Side-chain swaps in a nanobody against a putative bacterial transcriptional regulator

The target, a putative transcriptional regulator from bacteria, possibly a single domain of it: MKVTTKKWDASEYLDSPEMIHEYLQAAFAEGDSELLLAAIGNVAKARGMSEIARKTNLSRQNLYKALGPNGAPKFDTVKKVIEALGCKLAVM

The starting binder, a 116-residue nanobody: QLQLVESGGGLVQAGGSMRLSCAASGSISSYVMGWHRQAPGKQRELVAAILLRLIGYDDSVKGRFTISRDNTKNTVYLQMNSLKVEDTAVYYCAREEVFDPDLAYWGQGTQVTVSS

Predicted starting complex, target first:
Amino acid sequence: MKVTTKKWDASEYLDSPEMIHEYLQAAFAEGDSELLLAAIGNVAKARGMSEIARKTNLSRQNLYKALGPNGAPKFDTVKKVIEALGCKLAVM
Amino acid sequence: QLQLVESGGGLVQAGGSMRLSCAASGSISSYVMGWHRQAPGKQRELVAAILLRLIGYDDSVKGRFTISRDNTKNTVYLQMNSLKVEDTAVYYCAREEVFDPDLAYWGQGTQVTVSS
């Protein structure tokens, strides 16, 4: 029997637009920018990094770097990714 | 230093139920919280995990176990129903950093023994 020690992959559980929206809303509400960046990354991974890269006109490699550990993407990059995910930023 | 303390383990008959608790000395709301188990002679395996609104279960426990949390008490729970002898293991609570899974904090574990 082959046993994996890989960490839990949150992107595997983002399987509907409603879940994606609720997950991002919860991440924004936490107020933790690292958590938010990780959440956006998990959603992009769930939707397909190649598709998001295409929609944002970023290389797949740059997208992984921007949304991964130690990433520091410009706000324009974050905005483009959120819009490519079918979401809009709004002030309530 | 974050501390995680599991409780609620013990001996239970097959078909029975048991609720495990994991009390954290700090915040859990921004982290992956998970329950893992290790049966004798086996490798530690992930049982259930929760991050924000996302919850995942190992197939062997799906429909029988429920993970939940109370952020105001910094506590994670594992409700285990319809217990089987093969659920016998030491159950460990873990808190993982979202970007660095190698920076996980672990509890000391609580023994769950399911007798036939």

Numbering runs sequentially along each chain rather than by an antibody scheme. All the structures and binding outcomes here are computed, and none is measured.

The site combines helical surface with neighbouring loops. Target W8 lies against binder V32 of CDR1, framework L46, and A49, L51 and L54 of CDR2. CDR2 also covers the target helix around Y23, while CDR3 reaches target E34 to A38, the loop at G68 and P69, and K7. Each variant is built on and compared with the parent sequence, meaning the best design so far.

Variant 1. The swaps under evaluation are S29->Y, R53->N and L54->M, and the resulting binder is predicted to be about as tight as the parent sequence, which stays. In CDR1, Y29 keeps the serine's hydrogen bond to target E30 and adds packing against E30 and L35. In CDR2, N53 trades a salt bridge with target E22 for a hydrogen bond to its backbone, and M54 occupies much the same hydrophobic pocket as leucine, touching target Y13 instead of A10. The pose also shifts, so gains and losses may be cancelling.

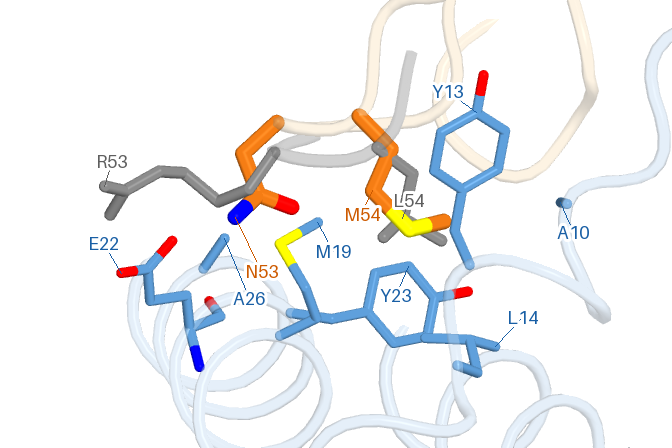
L54->M and R53->N near target Y13, M19, E22 and Y23, with old side chains gray, new ones orange and target residues blue. In every panel, a dashed line is a polar contact in that particular model; some don't hold up in repeat predictions, and the text doesn't count them.

Variant 2. The verdict on V32->W is reduced predicted binding. The parent's valine rests against target W8, whereas the variant cannot be placed on the target reliably. A second indole probably needs more room than this spot offers.

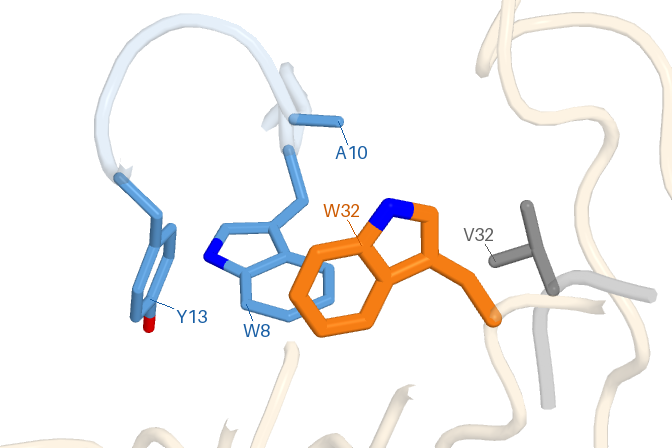
V32->W with target W8, A10 and Y13.

Variant 3. The binder bearing L54->A is predicted to engage the target less tightly than the parent sequence does. The leucine sits in a pocket formed by target W8, A10, L14, M19 and Y23. No dependable complex emerges with alanine, whose lone methyl would presumably leave most of that pocket empty.

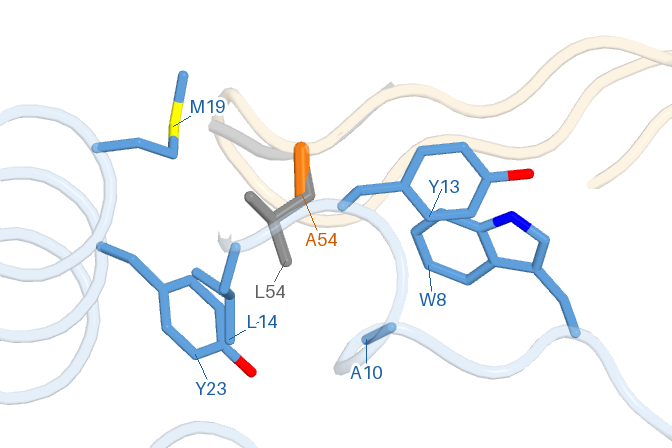
L54->A laid onto the parent's pose, among target W8, L14, M19 and Y23.

Variant 4. The variant with A49->G, L52->N and F99->Y is one to drop, with weaker modelled binding. In the parent, A49 touches target W8, L52 lies against target Y23, A26, A27 and L35, and F99 spans the target's E34 helix and G68 loop. The variant has no settled binding geometry. Losing nonpolar surface in CDR2 is a plausible cause, but the three swaps cannot be separated.

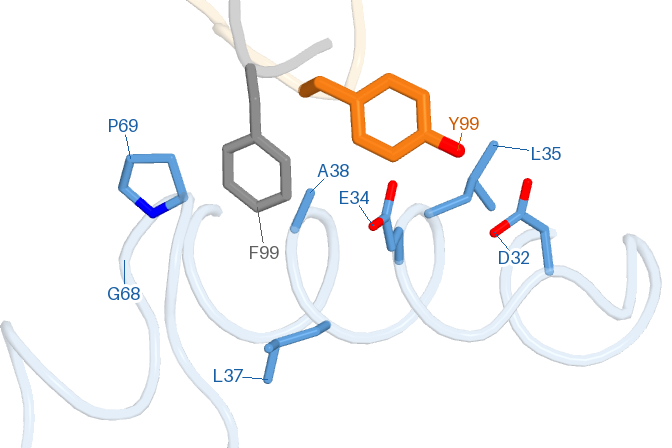
F99->Y with target E34, L37, A38, G68 and P69.

Variant 5. The sequence containing L54->V is expected to bind more loosely. Its placement is too uncertain to read contacts from. Valine keeps the hydrophobic character, but it is shorter and branches next to the backbone, so it may fall short of target L14 and M19, which leucine reaches.

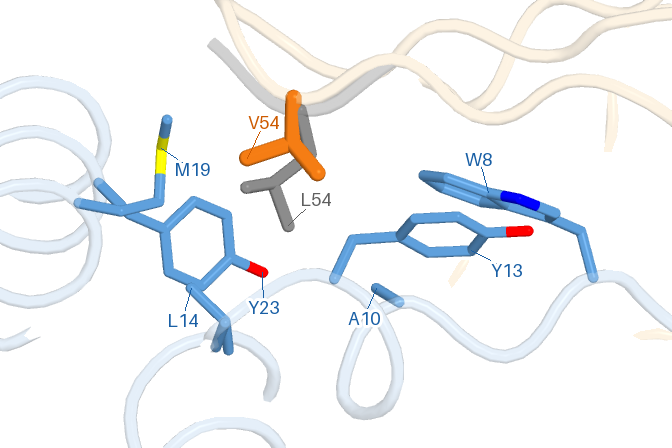
L54->V superimposed on the parent's pose, with target W8, L14, M19 and Y23.

Variant 6. Here L51->M, L52->W and P101->Q are evaluated together, and the computed result is a looser binder than the parent sequence. The original residues contact target W8, the Y23 helix and K7, respectively, and their replacements yield no trustworthy pose. Tryptophan may be too bulky against the helix, though either of the other swaps could contribute.

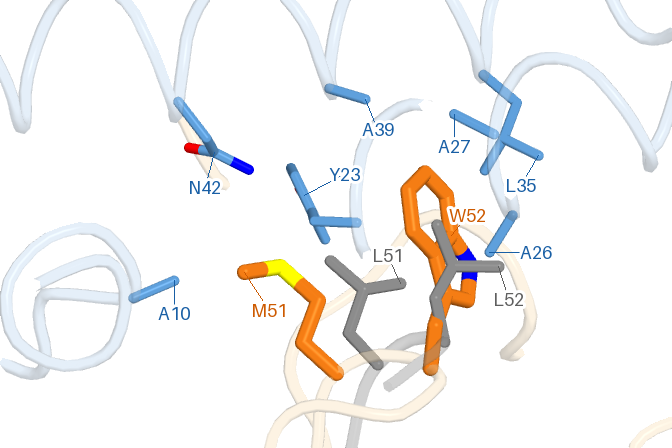
L52->W and L51->M with target Y23, A26, A27 and L35.

Variant 7. For L51->Y, the predicted verdict is weaker binding. Binder L51 is one of the aliphatic side chains gathered around target W8. With tyrosine there is no well-defined complex, perhaps because a rigid ring and its hydroxyl fit poorly into that cluster.

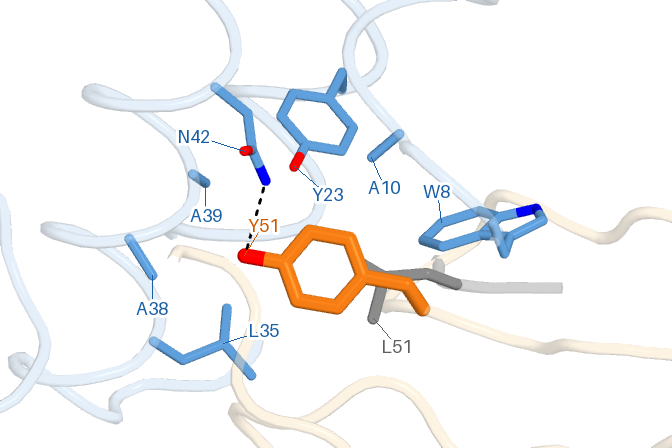
L51->Y with target W8, Y23, L35 and A38.

Variant 8. The binder bearing L54->Y holds the target less tightly in the model than the parent sequence does. No convincing arrangement replaces the leucine's contacts between target W8 and Y23. Since smaller residues also fare worse, the pocket seems to set both an upper and a lower limit on size.

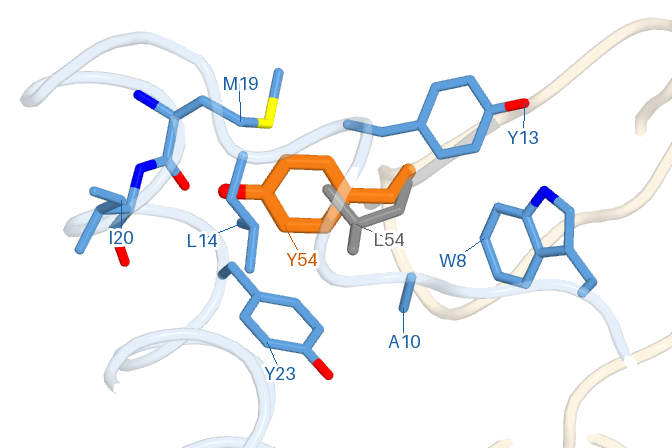
L54->Y laid onto the parent's pose, with target W8, Y13, L14, M19 and Y23.

Variant 9. The L52->F variant is set aside, as it is predicted to bind worse. Leucine fits against target A26 and A27, flanked by Y23 and L35. The variant's position is unresolved, but a broad, flat ring may match this surface less well than a branched chain.

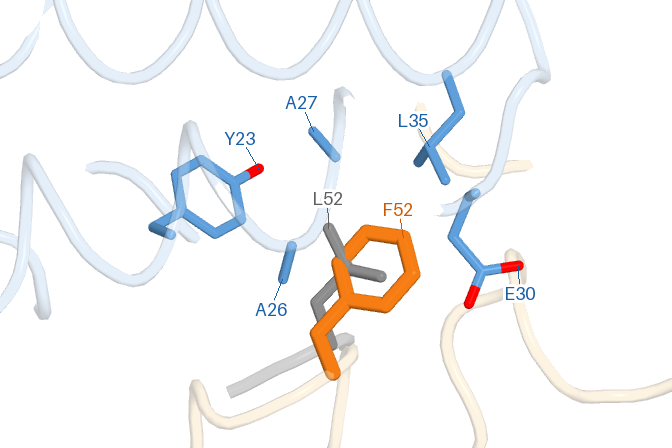
L52->F overlaid on the parent's pose, beside target Y23, A26, A27 and L35.

Variant 10. The sequence containing F99->R is predicted to bind far more tightly, and it becomes the parent sequence. This CDR3 arginine keeps the phenylalanine's packing against target E34, L37 and A38, and adds a salt bridge to E34 and hydrogen bonds to the backbone of G68 and G71. Elsewhere, binder R53 gains packing on target E22, and binder V98 on target L35. The likely explanation is that arginine's aliphatic stem stands in for the ring, while its guanidinium satisfies polar groups that phenylalanine cannot.

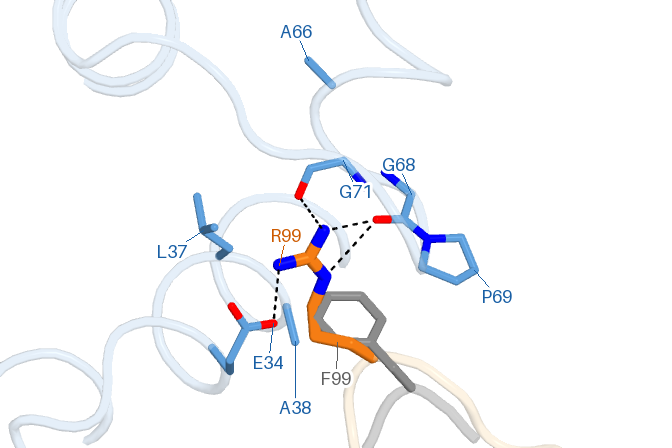
F99->R with target E34, L37, A38, G68 and G71.

Variant 11. With R53->V under evaluation, the model gives a tighter binder than the parent sequence, and the swap is carried forward. In this parent, R53 packs against target E22 and A26, without the salt bridge seen at the start. Valine keeps the E22 contact and exchanges A26 for Y23. A compact hydrophobe may settle against the helix at less entropic cost than a long, flexible arginine.

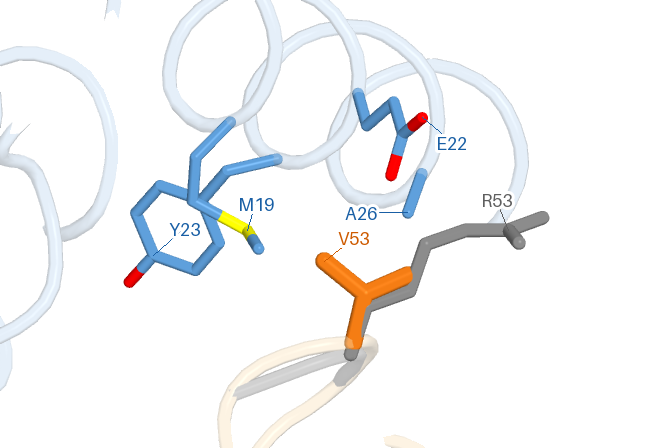
R53->V with target M19, E22, Y23 and A26.

Variant 12. The verdict on L54->W is greatly reduced predicted binding. The leucine's seat between target W8 and Y23 gives way to a complex that cannot be modelled with confidence. As with tyrosine, the ring system probably overfills the pocket.

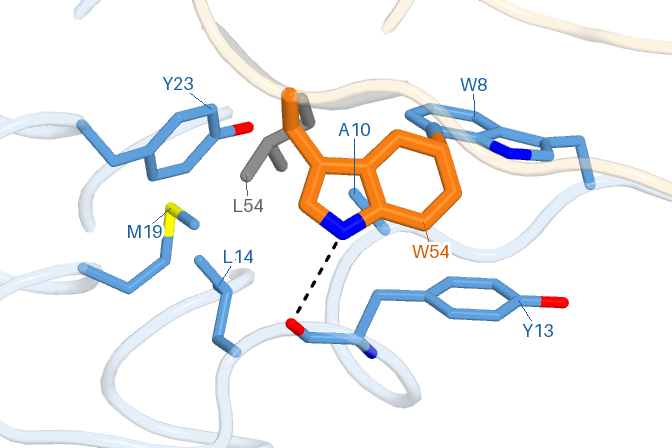
L54->W with target W8, L14, M19 and Y23.

Variant 13. The binder bearing I28->V is expected to engage the target about as tightly as the parent sequence does, so I28 stays. Neither side chain makes a persistent target contact from this CDR1 position, which is consistent with one methyl group mattering little.

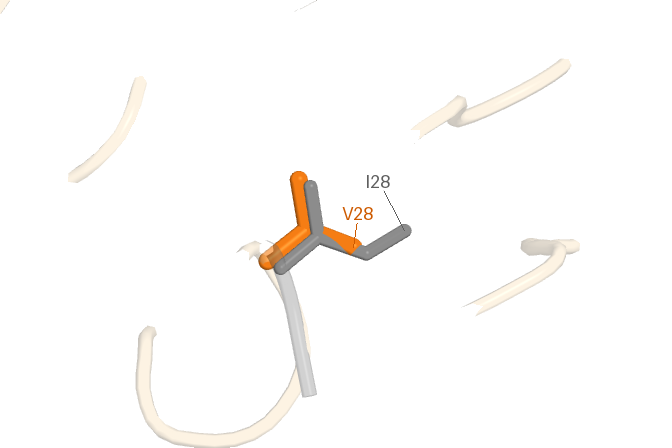
I28->V, with no target residue near enough to draw.

Variant 14. The variant with V32->I, E97->S and V98->P is a keeper, with better computed binding, and becomes the parent sequence. I32 still lies against target W8, P98 retains the valine's contacts with target L35 and A38, and position 97 has no steady contact before or after. The additions come elsewhere, as binder S30 meets target L35 and binder D100 meets target P69. Isoleucine may fill its space better and proline may stiffen CDR3, but no single swap can take the credit.

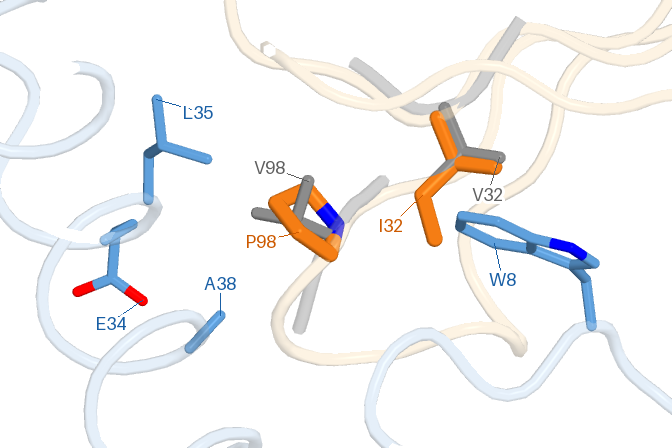
V98->P and V32->I with target W8, E34, L35 and A38.

Variant 15. The sequence containing L52->F, now on the updated parent, binds far more loosely in the prediction. The ring keeps target Y23, A26 and A27 but touches E30 in place of L35. Binder S30 loses its hydrogen bond and packing with target D32, and binder P98 loses target A38. New contacts, from binder S30, V53 and R99 to target E30, M19 and the E34 backbone respectively, evidently do not compensate. The larger side chain appears to disturb the fit of the neighbouring loops.

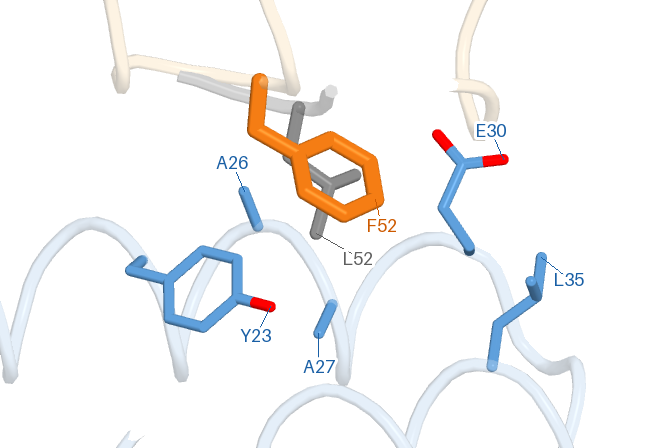
L52->F with target Y23, A26, A27, E30 and L35.

Variant 16. The swap in question is L54->Q, and the modelled binder is far looser than the parent sequence. Glutamine still touches target W8, M19 and Y23 and hydrogen-bonds to the Y13 backbone, but it gives up A10 and L14. Binder L51 and V53 also lose contact with target Y23. One hydrogen bond probably cannot pay for the lost packing and for burying an amide.

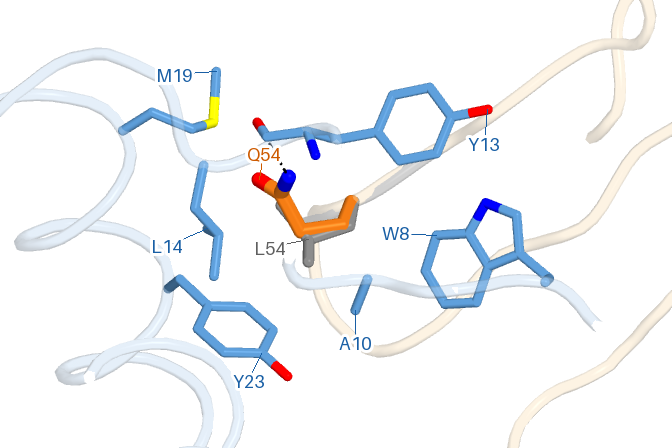
L54->Q with target W8, Y13, M19 and Y23.

Variant 17. The verdict on P101->Y is essentially unchanged predicted binding, and P101 stays. This CDR3 proline only grazes target K7, whereas tyrosine packs against K7 and W8 and hydrogen-bonds to K7 through its own backbone. Binder L54 meanwhile loses its contact with target W8, which may offset the gain.

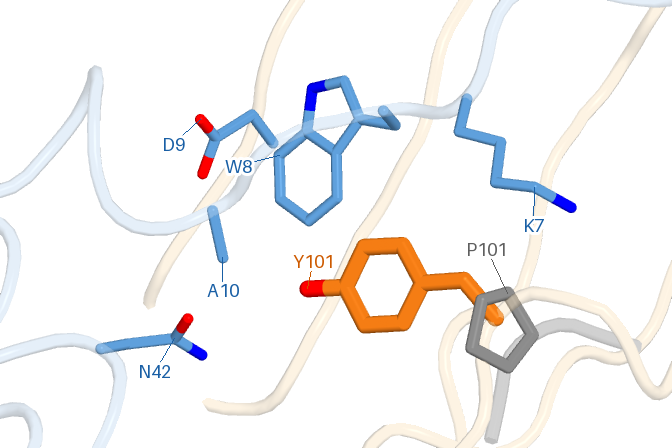
P101->Y with target K7, W8, D9 and A10.

The best design overall is variant 14, which carries V32->I, R53->V, E97->S, V98->P and F99->R. It has a confidently modelled interface and is predicted to bind far better than the start.

Its sequence: QLQLVESGGGLVQAGGSMRLSCAASGSISSYIMGWHRQAPGKQRELVAAILLVLIGYDDSVKGRFTISRDNTKNTVYLQMNSLKVEDTAVYYCARESPRDPDLAYWGQGTQVTVSS

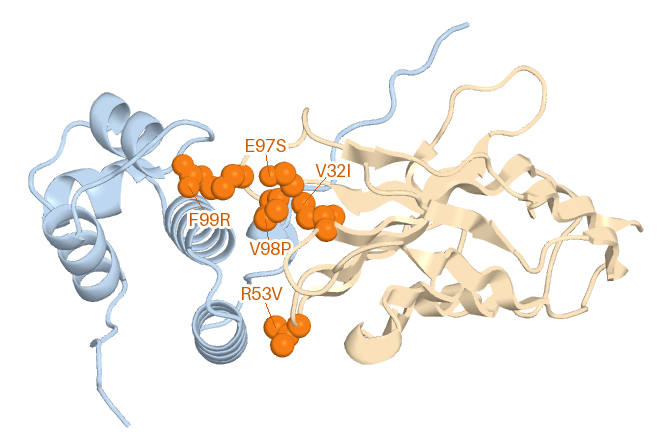
The whole final complex, with the target pale blue, the binder pale orange and side chains that differ from the start as orange spheres.

The predictions favor an aliphatic core over target W8 and Y23, supplied by binder I32, L46, A49, L51, L52, V53 and L54. Position 54 needs a medium-sized hydrophobe. Leucine suits it and methionine is tolerated alongside other swaps, while smaller, aromatic and polar replacements all lose ground. Leucine is also preferred at 51 and 52, and valine does better than arginine at 53. Aromatic rings at 32, 51, 52 and 54 are best avoided.

Around that core, the predictions favor matched polar groups, above all an arginine at 99 that can reach both target E34 and the backbone from G68 to G71. In the final model, binder P98 covers target L35 and A38, binder S29 and S30 hydrogen-bond to target E30 and D32, and binder D102 pairs with target K7. The swaps tried at 28 and 101 make little difference, and extra contacts offer no predicted benefit when they come at the expense of the core's packing.